The target is a zinc-binding domain-containing protein from an unclassified Flavonifractor, possibly a single domain of it.

Target sequence: MSMVRIRCKCFQCGKTFEWKAERWDFGDAKEWERWAREKVVCCPDCEREAYEELRKKGINIFYSKPYAYKSTVLHGTKKQVEQAEMIRQNLLLDAGRFLFANQTRAYELRDFVIQSNVMRVLDDLRDVLVRAQNERSAAWWIKHNCSDGPHLLWRCYWEQRPKKLMIISA

Starting binder sequence: MRPWEFSREEIIIIFFIMFAIYYADQRRRRGDNGDDFRDDFRKRFRRFLDFFLKDFSLSKDTIKRIRRRTIKIFFRLFRRR

Folding the sequences together gives this model.
């Protein structure tokens, strides 16, 4: 196992910072270093700012905090609520981490048009996730027990589109 | 979200790119970049596509076209291995 560190430049603020990785051996570490030097990444300060933006919207990406991420009370039978709370907690956390990763790393995309489109969809997905956080029906969460957070976000995003504004490619 | 200017195919591709970014980010934070990454991502991506494309009742020809385009983009994102 080899620890490798490189100095890289933040795409968002331009600040130089250290990026670290644990690699299998020296050869793998050298190959990773070459790859990493070509990638656009966010510094810790910009990552912190991205996290704070999500946190201000109530989007939780950590379990380990004492809380402050109080969830809306769910309505349903006692058994439904217990099941729905587990589903909700897991999906919201995974979805929040999905948004965070994209907010901080979409700058890795070389195509500016694609990057811009990702940022626009990301903005919409934040609103989708905030709406899901306010969902009070246990039955709704049980019905939307998707395999992961990105699947939940995609499903909700598609369901909330105005149908007459949807563009369908053949 | 309004007005929505993306075609159905474009939105699926954008979401695939976002998923690829998310998965790659998780691997980078753990420092894992070996052969397991590629195989694990391919399995997760296939499962992702199957779930989403099933929900939209797309034709087989449309699904094939989307797979070809997303695989092409996938290699552009991760071919540095």
């Amino acid at each position: 196992m080899s620890m490798v560190r490189i100095r890289c430049k933040c795409f968002q603020c331009g600040k130089t910072f250290e990026w670290k990785a644990e690699r299998w051996d020296f050869g793998d570490a050298k190959e990773w270093e070459r790859w990493a030097r070509e990638k656009v990444v966010c510094c810790p300060d910009c990552e912190r700012e991205a996290y704070e933006e999500l946190r201000k919207k109530g989007i939780n990406i950590f379990y380990s905090k004492p809380y402050a991420y109080k969830s809306t009370v769910l309505h349903g039978t006692k058994k439904q609520v217990e099941q729905a709370e587990m589903i909700r907690q897991n999906l919201l956390l995974d979805a929040g981490r999905f948004l965070f990763a994209n907010q901080t790393r979409a700058y890795e995309l070389r195509d500016f048009v694609i990057q811009s489109n990702v940022m626009r969809v990301l903005d919409d997905l934040r609103d989708v996730l905030v709406r899901a956080q306010n969902e009070r029906s246990a039955a709704w969460w049980i019905k939307h027990n998707c395999s992961d957070g990105p699947h939940l976000l995609w499903r909700c995003y598609w369901e909330q589109r105005p149908k007459k504004l949807m563009i369908i490619s053949a | 979200m309004r007005p929505w200017e993306f075609s159905r195919e474009e939105i699926i591709i954008i979401f695939f790119i976002m998923f690829a970014i998310y998965y790659a980010d998780q691997r980078r934070r753990r420092g894992d970049n070996g052969d397991d990454f590629r195989d694990d991502f391919r399995k997760r991506f296939r499962r992702f596509l199957d779930f989403f494309l099933k929900d939209f009742s797309l034709s087989k020809d449309t699904i094939k076209r989307i797979r070809r385009r997303t695989i092409k983009i996938f290699f552009r994102l991760f071919r540095r291995r």

All structures and outcomes described here were predicted by a model, and none was measured in an experiment.

## R80G

R80G left predicted binding essentially unchanged, and the starting design remained the parent. Near the binder's C-terminus, R80 had rested against target R34 and W35 and formed a salt bridge with E38. Glycine only grazed target R23 and W35, so this peripheral ion pair appeared dispensable.

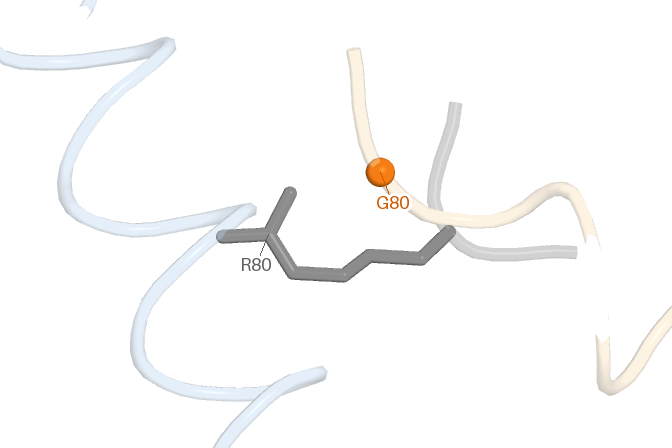
R80G, with the old side chain in gray and the new residue in orange; target residues, blue in the close-ups, are too distant to appear here. Each close-up shows one of several predicted models, with close polar atoms joined by dashes; the text follows the consensus of the predictions, so the two can differ.

## D32E, N33E, F48W and F56L

Together, D32E, N33E, F48W and F56L were predicted to be harmless but brought no gain, and were not kept. The new loop glutamates made no steady target contact. On binder helix 2, W48 reached target H151, where phenylalanine had found no lasting partner, while L56 kept target W158 but lost W154. Gain and loss may have cancelled.

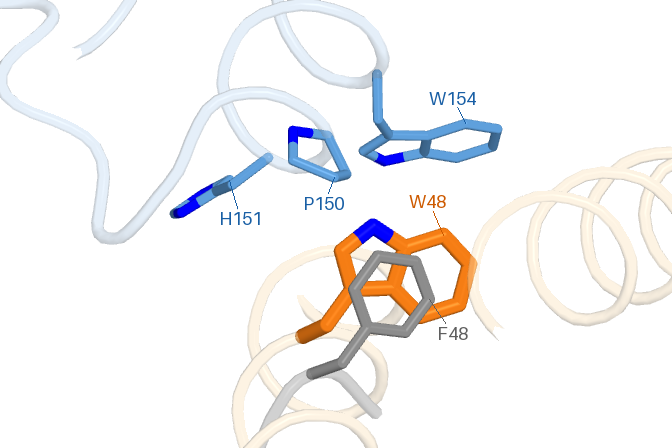
F48W beside target P150, H151 and W154.

## F6N, I11E, M18Y and D32N

The variant with F6N, I11E, M18Y and D32N came out far behind in the prediction. It could not be placed reliably on the target, leaving only the parent's contacts to interpret. Binder F6 had lain against target N117, R120 and V121, and I11 against W154, Y157 and W158. Binder M18 had filled a largely hydrophobic pocket formed by target F98, N102, V118, V121, L122 and L125. A charge among aromatic rings or a bulky ring in that pocket could each have been costly.

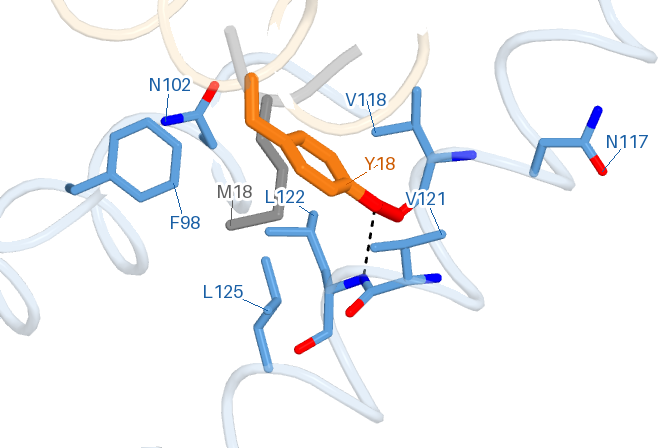
M18Y among target F98, N102, V118, V121, L122 and L125.

## S7V, I11L, F56D and F74V

S7V, I11L, F56D and F74V were jointly predicted to strengthen binding, and this variant became the parent. On binder helix 1, L11 stayed against target W154 and Y157 but left W158. Binder D56 gave up the phenylalanine's contacts with both tryptophans, and positions 7 and 74 had no steady partner before or after. The pose shifted, and these contacts did not explain the gain.

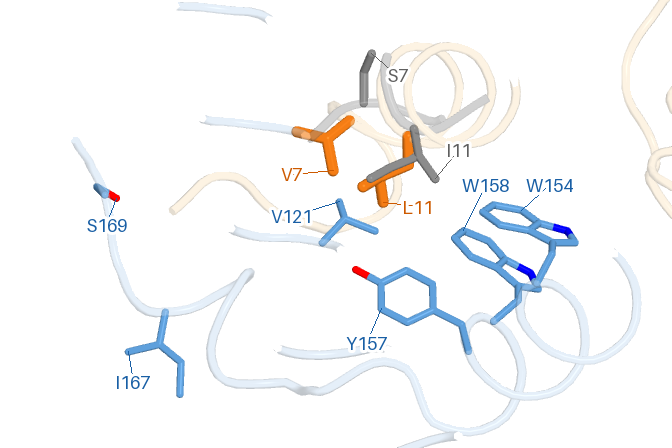
I11L and S7V, with target V121, W154, Y157 and W158.

## F19L

F19L alone gave a better predicted binder and was carried forward. Leucine touched target P150, as phenylalanine had. The pose shifted, however, and binder F15, one helical turn away, gained target F98 and P150 while leaving V121 and Y157. The smaller side chain may have let its aromatic neighbor settle more favorably.

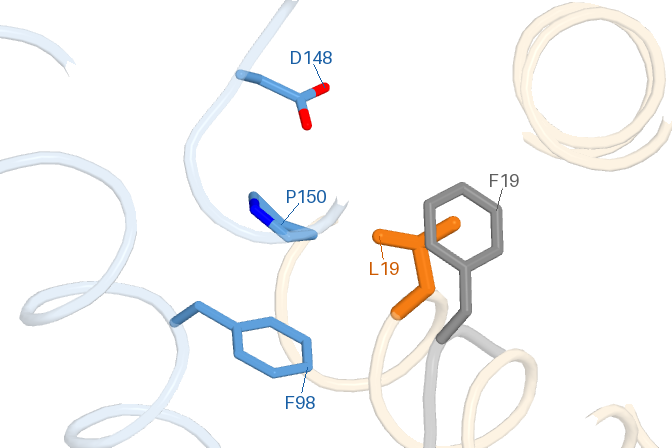
F19L near target F98, D148 and P150.

## R8L, I17M, F51Y and R76L

The predicted effect of R8L, I17M, F51Y and R76L was strongly negative. Binder L8 still met target W158, but M17 lost the isoleucine's contact with target I114. Binder F51 had lain against target H151, W154 and R155, whereas tyrosine kept only R155. On binder helix 3, R76L removed a salt bridge to target D111. With losses on all three helices, no single mutation could be blamed.

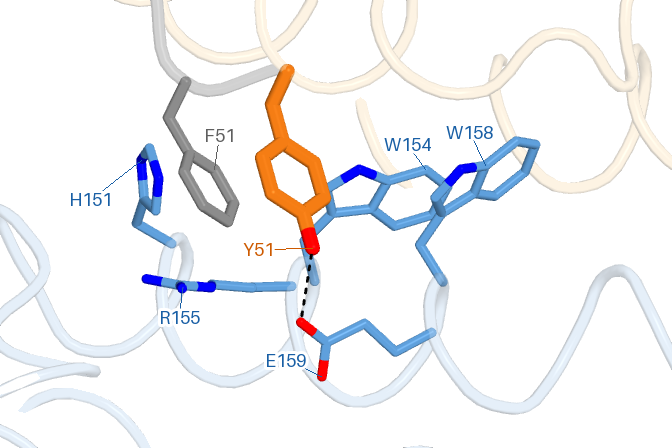
F51Y with target H151, W154 and R155.

## V7A, L11M, F15L and R29P

Combining V7A, L11M, F15L and R29P was predicted to weaken binding greatly. Binder F15 had spanned target F98, L125, P150 and W154, and leucine reached only W154. Binder A7 lost target L165, while M11 lay against V121, W154 and Y157. Binder P29 met target E31, W32 and W35, but proline lacks the amide hydrogen that a helix needs. Poorer filling at position 15 and a disturbed helix were both plausible causes.

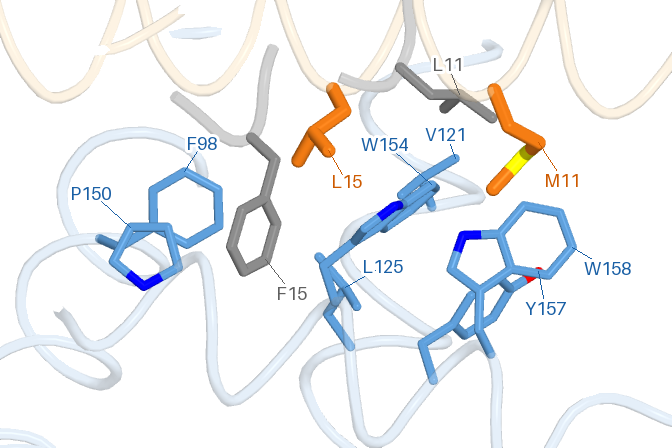
L11M and F15L amid target F98, V121, L125, P150, W154 and Y157.

## I14K

I14K by itself made a much poorer predicted binder. On helix 1, isoleucine had fitted against target N117, V118 and V121. Lysine lost V118 and formed no salt bridge, and in the shifted pose binder R76 parted from target D111. The likely reason was that a charged, flexible side chain suited this valine-lined surface poorly.

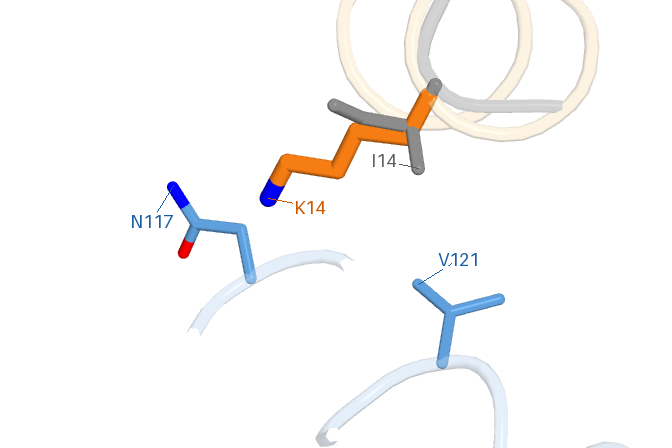
I14K beside target N117 and V121.

## R8F, M18Q, I21N and F51E

With R8F, M18Q, I21N and F51E, the design fell far behind its parent in the prediction, and no dependable binding arrangement emerged. Polar side chains had replaced binder M18 in its pocket, I21 against target N102 and L109, and F51 against target H151, W154 and R155. Losing so much nonpolar surface probably outweighed anything F8 could offer target W158.

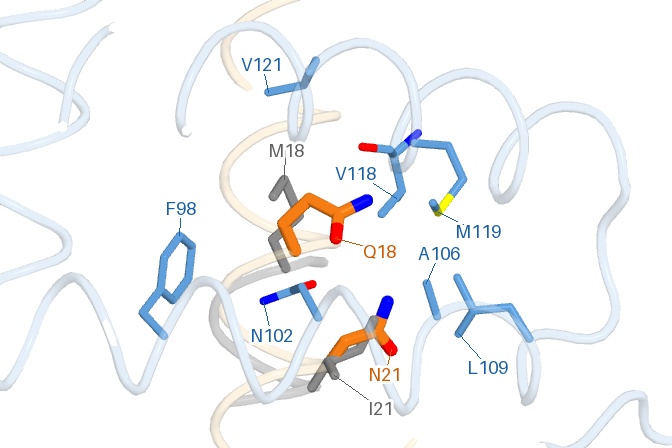
M18Q and I21N laid onto the parent's pose, with target F98, N102, A106, L109, V118 and V121.

## R8D and F51R

The pair R8D and F51R came out ahead in the prediction and gave the next parent. Binder D8 kept the contact with target W158, while R51 retained H151 but left W154 and R155. As the pose adjusted, binder L11 gained target V121. Position 51 evidently did not require a ring. Aspartate near the start of helix 1 may have suited the helix dipole, but neither mutation was tested alone.

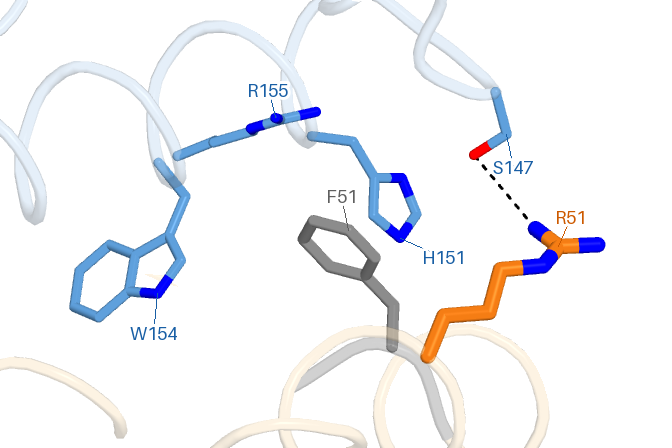
F51R with target S147, H151, W154 and R155.

## E5D, L11K, I21K and R81H

E5D, L11K, I21K and R81H were predicted to be very harmful in combination. Binder K11 formed a salt bridge with target D124 but abandoned W154, Y157 and W158. Binder K21 lay against target R105, having lost the isoleucine's contacts with N102, A106 and L109. The two mutations near the termini hardly engaged the target. The new ion pair apparently could not repay the lost hydrophobic contact.

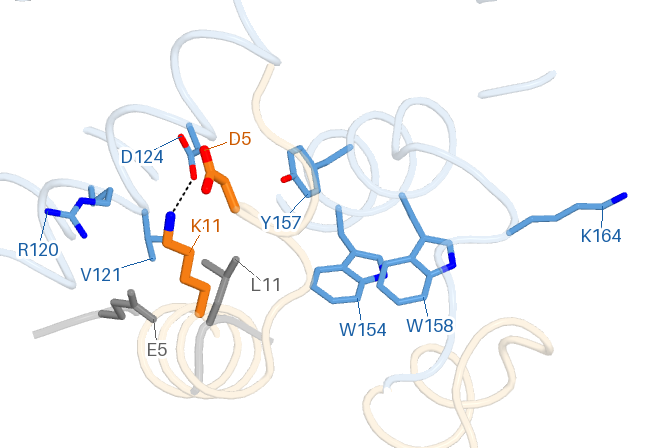
L11K and E5D, with target V121, D124, W154, Y157 and W158.

## F6V, M18I, R29D and I73Y

Predicted binding dropped sharply with F6V, M18I, R29D and I73Y. Binder positions 6, 29 and 73 made little or no target contact before or after. Binder I18 kept the backbone hydrogen bond to target N102 but no longer reached L125, and L11 and F15 lost contacts too. The shorter, branched isoleucine may have seated helix 1 less well than methionine, though the other mutations could have contributed.

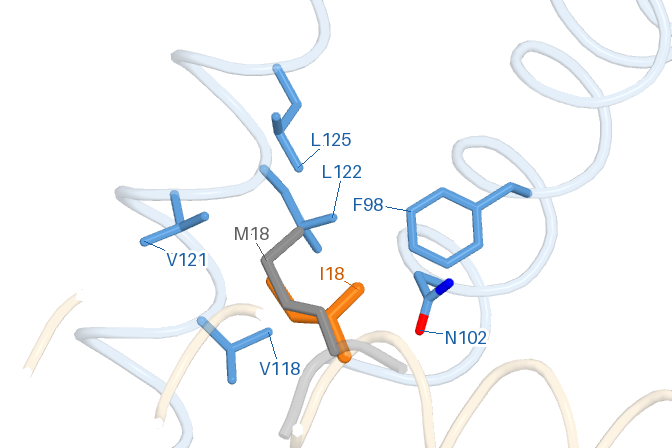
M18I among target F98, N102, V118, V121, L122 and L125.

## I12Y, D32K, F48Y and F52L

I12Y, D32K, F48Y and F52L had a positive predicted effect, and all were carried forward. Binder Y12 extended the isoleucine's contact with target W154 to W158. On helix 2, Y48 left target P150 but hydrogen-bonded to D148 and the backbone of H151, while L52 added H151 to its contact with W154. Binder K32 had no steady partner. Broader coverage of the tryptophans and the new hydrogen bonds plausibly shared the credit.

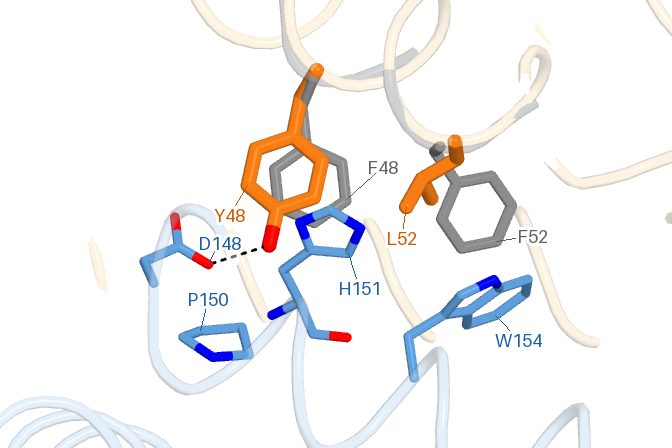
F48Y and F52L with target D148, P150, H151 and W154.

## L11M and Y48Q

L11M with Y48Q yielded a far poorer predicted binder. Binder Q48 still hydrogen-bonded to target D148, but lost the ring's close fit against D148 and H151 and the bond to the H151 backbone. Binder M11 lost target W154 and R161, and a salt bridge between binder D8 and target R161 disappeared. Either mutation could have been responsible.

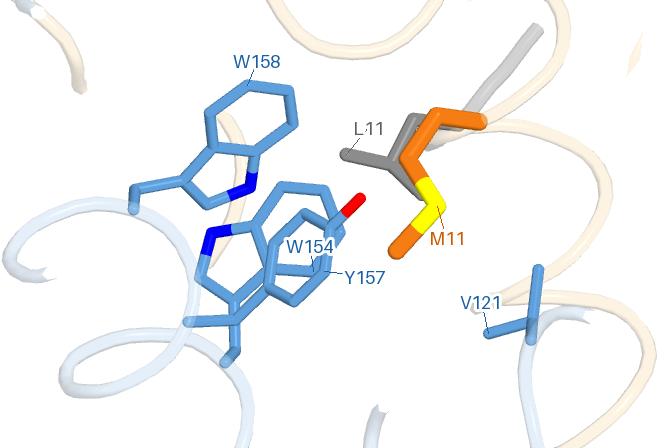
L11M with target V121, W154, Y157 and W158.

## Y22F and F78I

Y22F and F78I were together predicted to weaken binding severely. Binder F22 stayed against target R97, F98 and P150 but, lacking the hydroxyl, lost the hydrogen bond to D94. Just beyond helix 3, I78 lost the phenylalanine's contact with target L109, and binder R76 again separated from target D111. The pose held, suggesting that these local losses mattered.

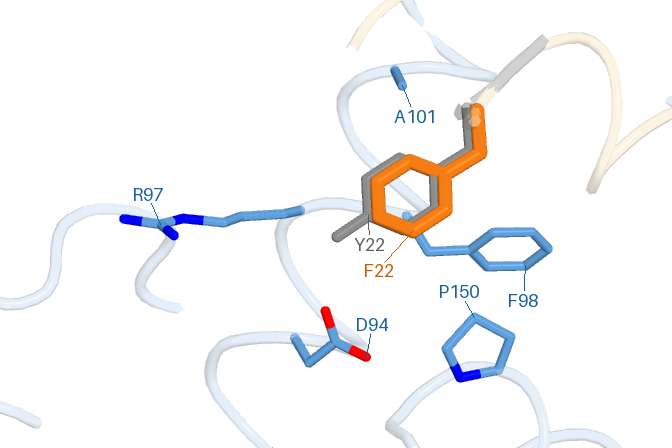
Y22F beside target D94, R97, F98 and P150.

## Y12R, R28W, R69F and F78L

The variant carrying Y12R, R28W, R69F and F78L came out far behind in the prediction. Binder R12 still touched target W154 and W158, and position 69 had no steady partner. R28W removed a like-charge approach to target R105, but also a salt bridge with E108. Binder L78, like I78 before it, failed to reach target L109, and the R76 salt bridge was again lost. The repetition suggested, without isolating it, a role for the ring of F78.

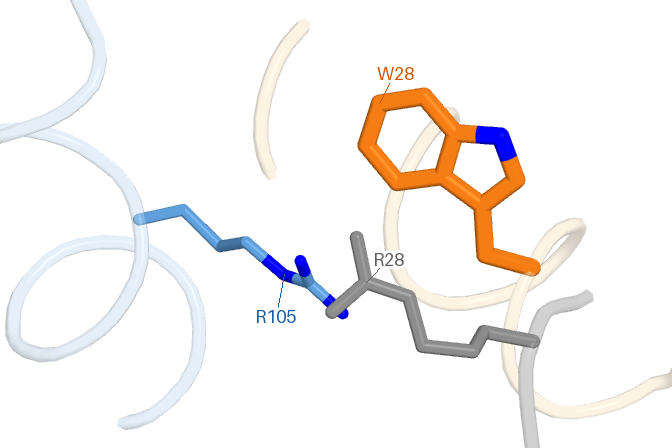
R28W next to target R105.

## The best design

The best design was the variant that added I12Y, D32K, F48Y and F52L to the earlier S7V, I11L, F56D, F74V, F19L, R8D and F51R. It was a far better predicted binder than the start, with a confidently modelled interface.

Final binder sequence: MRPWEFVDEELYIIFFIMLAIYYADQRRRRGKNGDDFRDDFRKRFRRYLDRLLKDDSLSKDTIKRIRRRTIKIVFRLFRRR

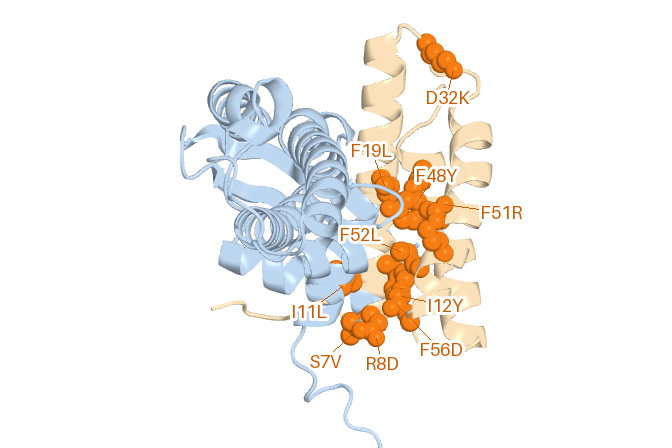
The final complex, with the target in pale blue, the binder in pale orange and the side chains that differ from the start as orange spheres.

## What the predictions favored

The predictions favored a hydrophobic face on binder helix 1: L11 against target W154 and Y157, I14 against V118 and V121, F15 and L19 by F98 and P150, M18 reaching L125, and I21 against L109. Single mutations supported only isoleucine over lysine at 14 and leucine over phenylalanine at 19; the other preferences were inferred from combinations.

Around that core, the favored design had binder tyrosines at 12, over the target tryptophans, and at 22 and 48, hydrogen-bonding to target D94 and D148. Binder F78 covered target L109. Salt bridges joined binder D8, D25, R28 and R76 to target R161, R105, E108 and D111, respectively, while the one from binder R80 seemed expendable.

The predictions argued against charged or polar side chains at binder positions 11, 14, 18 and 21, even when a salt bridge resulted. Seemingly conservative mutations such as L11M, F15L, M18I, Y22F and F78L also warranted caution, since each appeared only in variants predicted to bind much more weakly.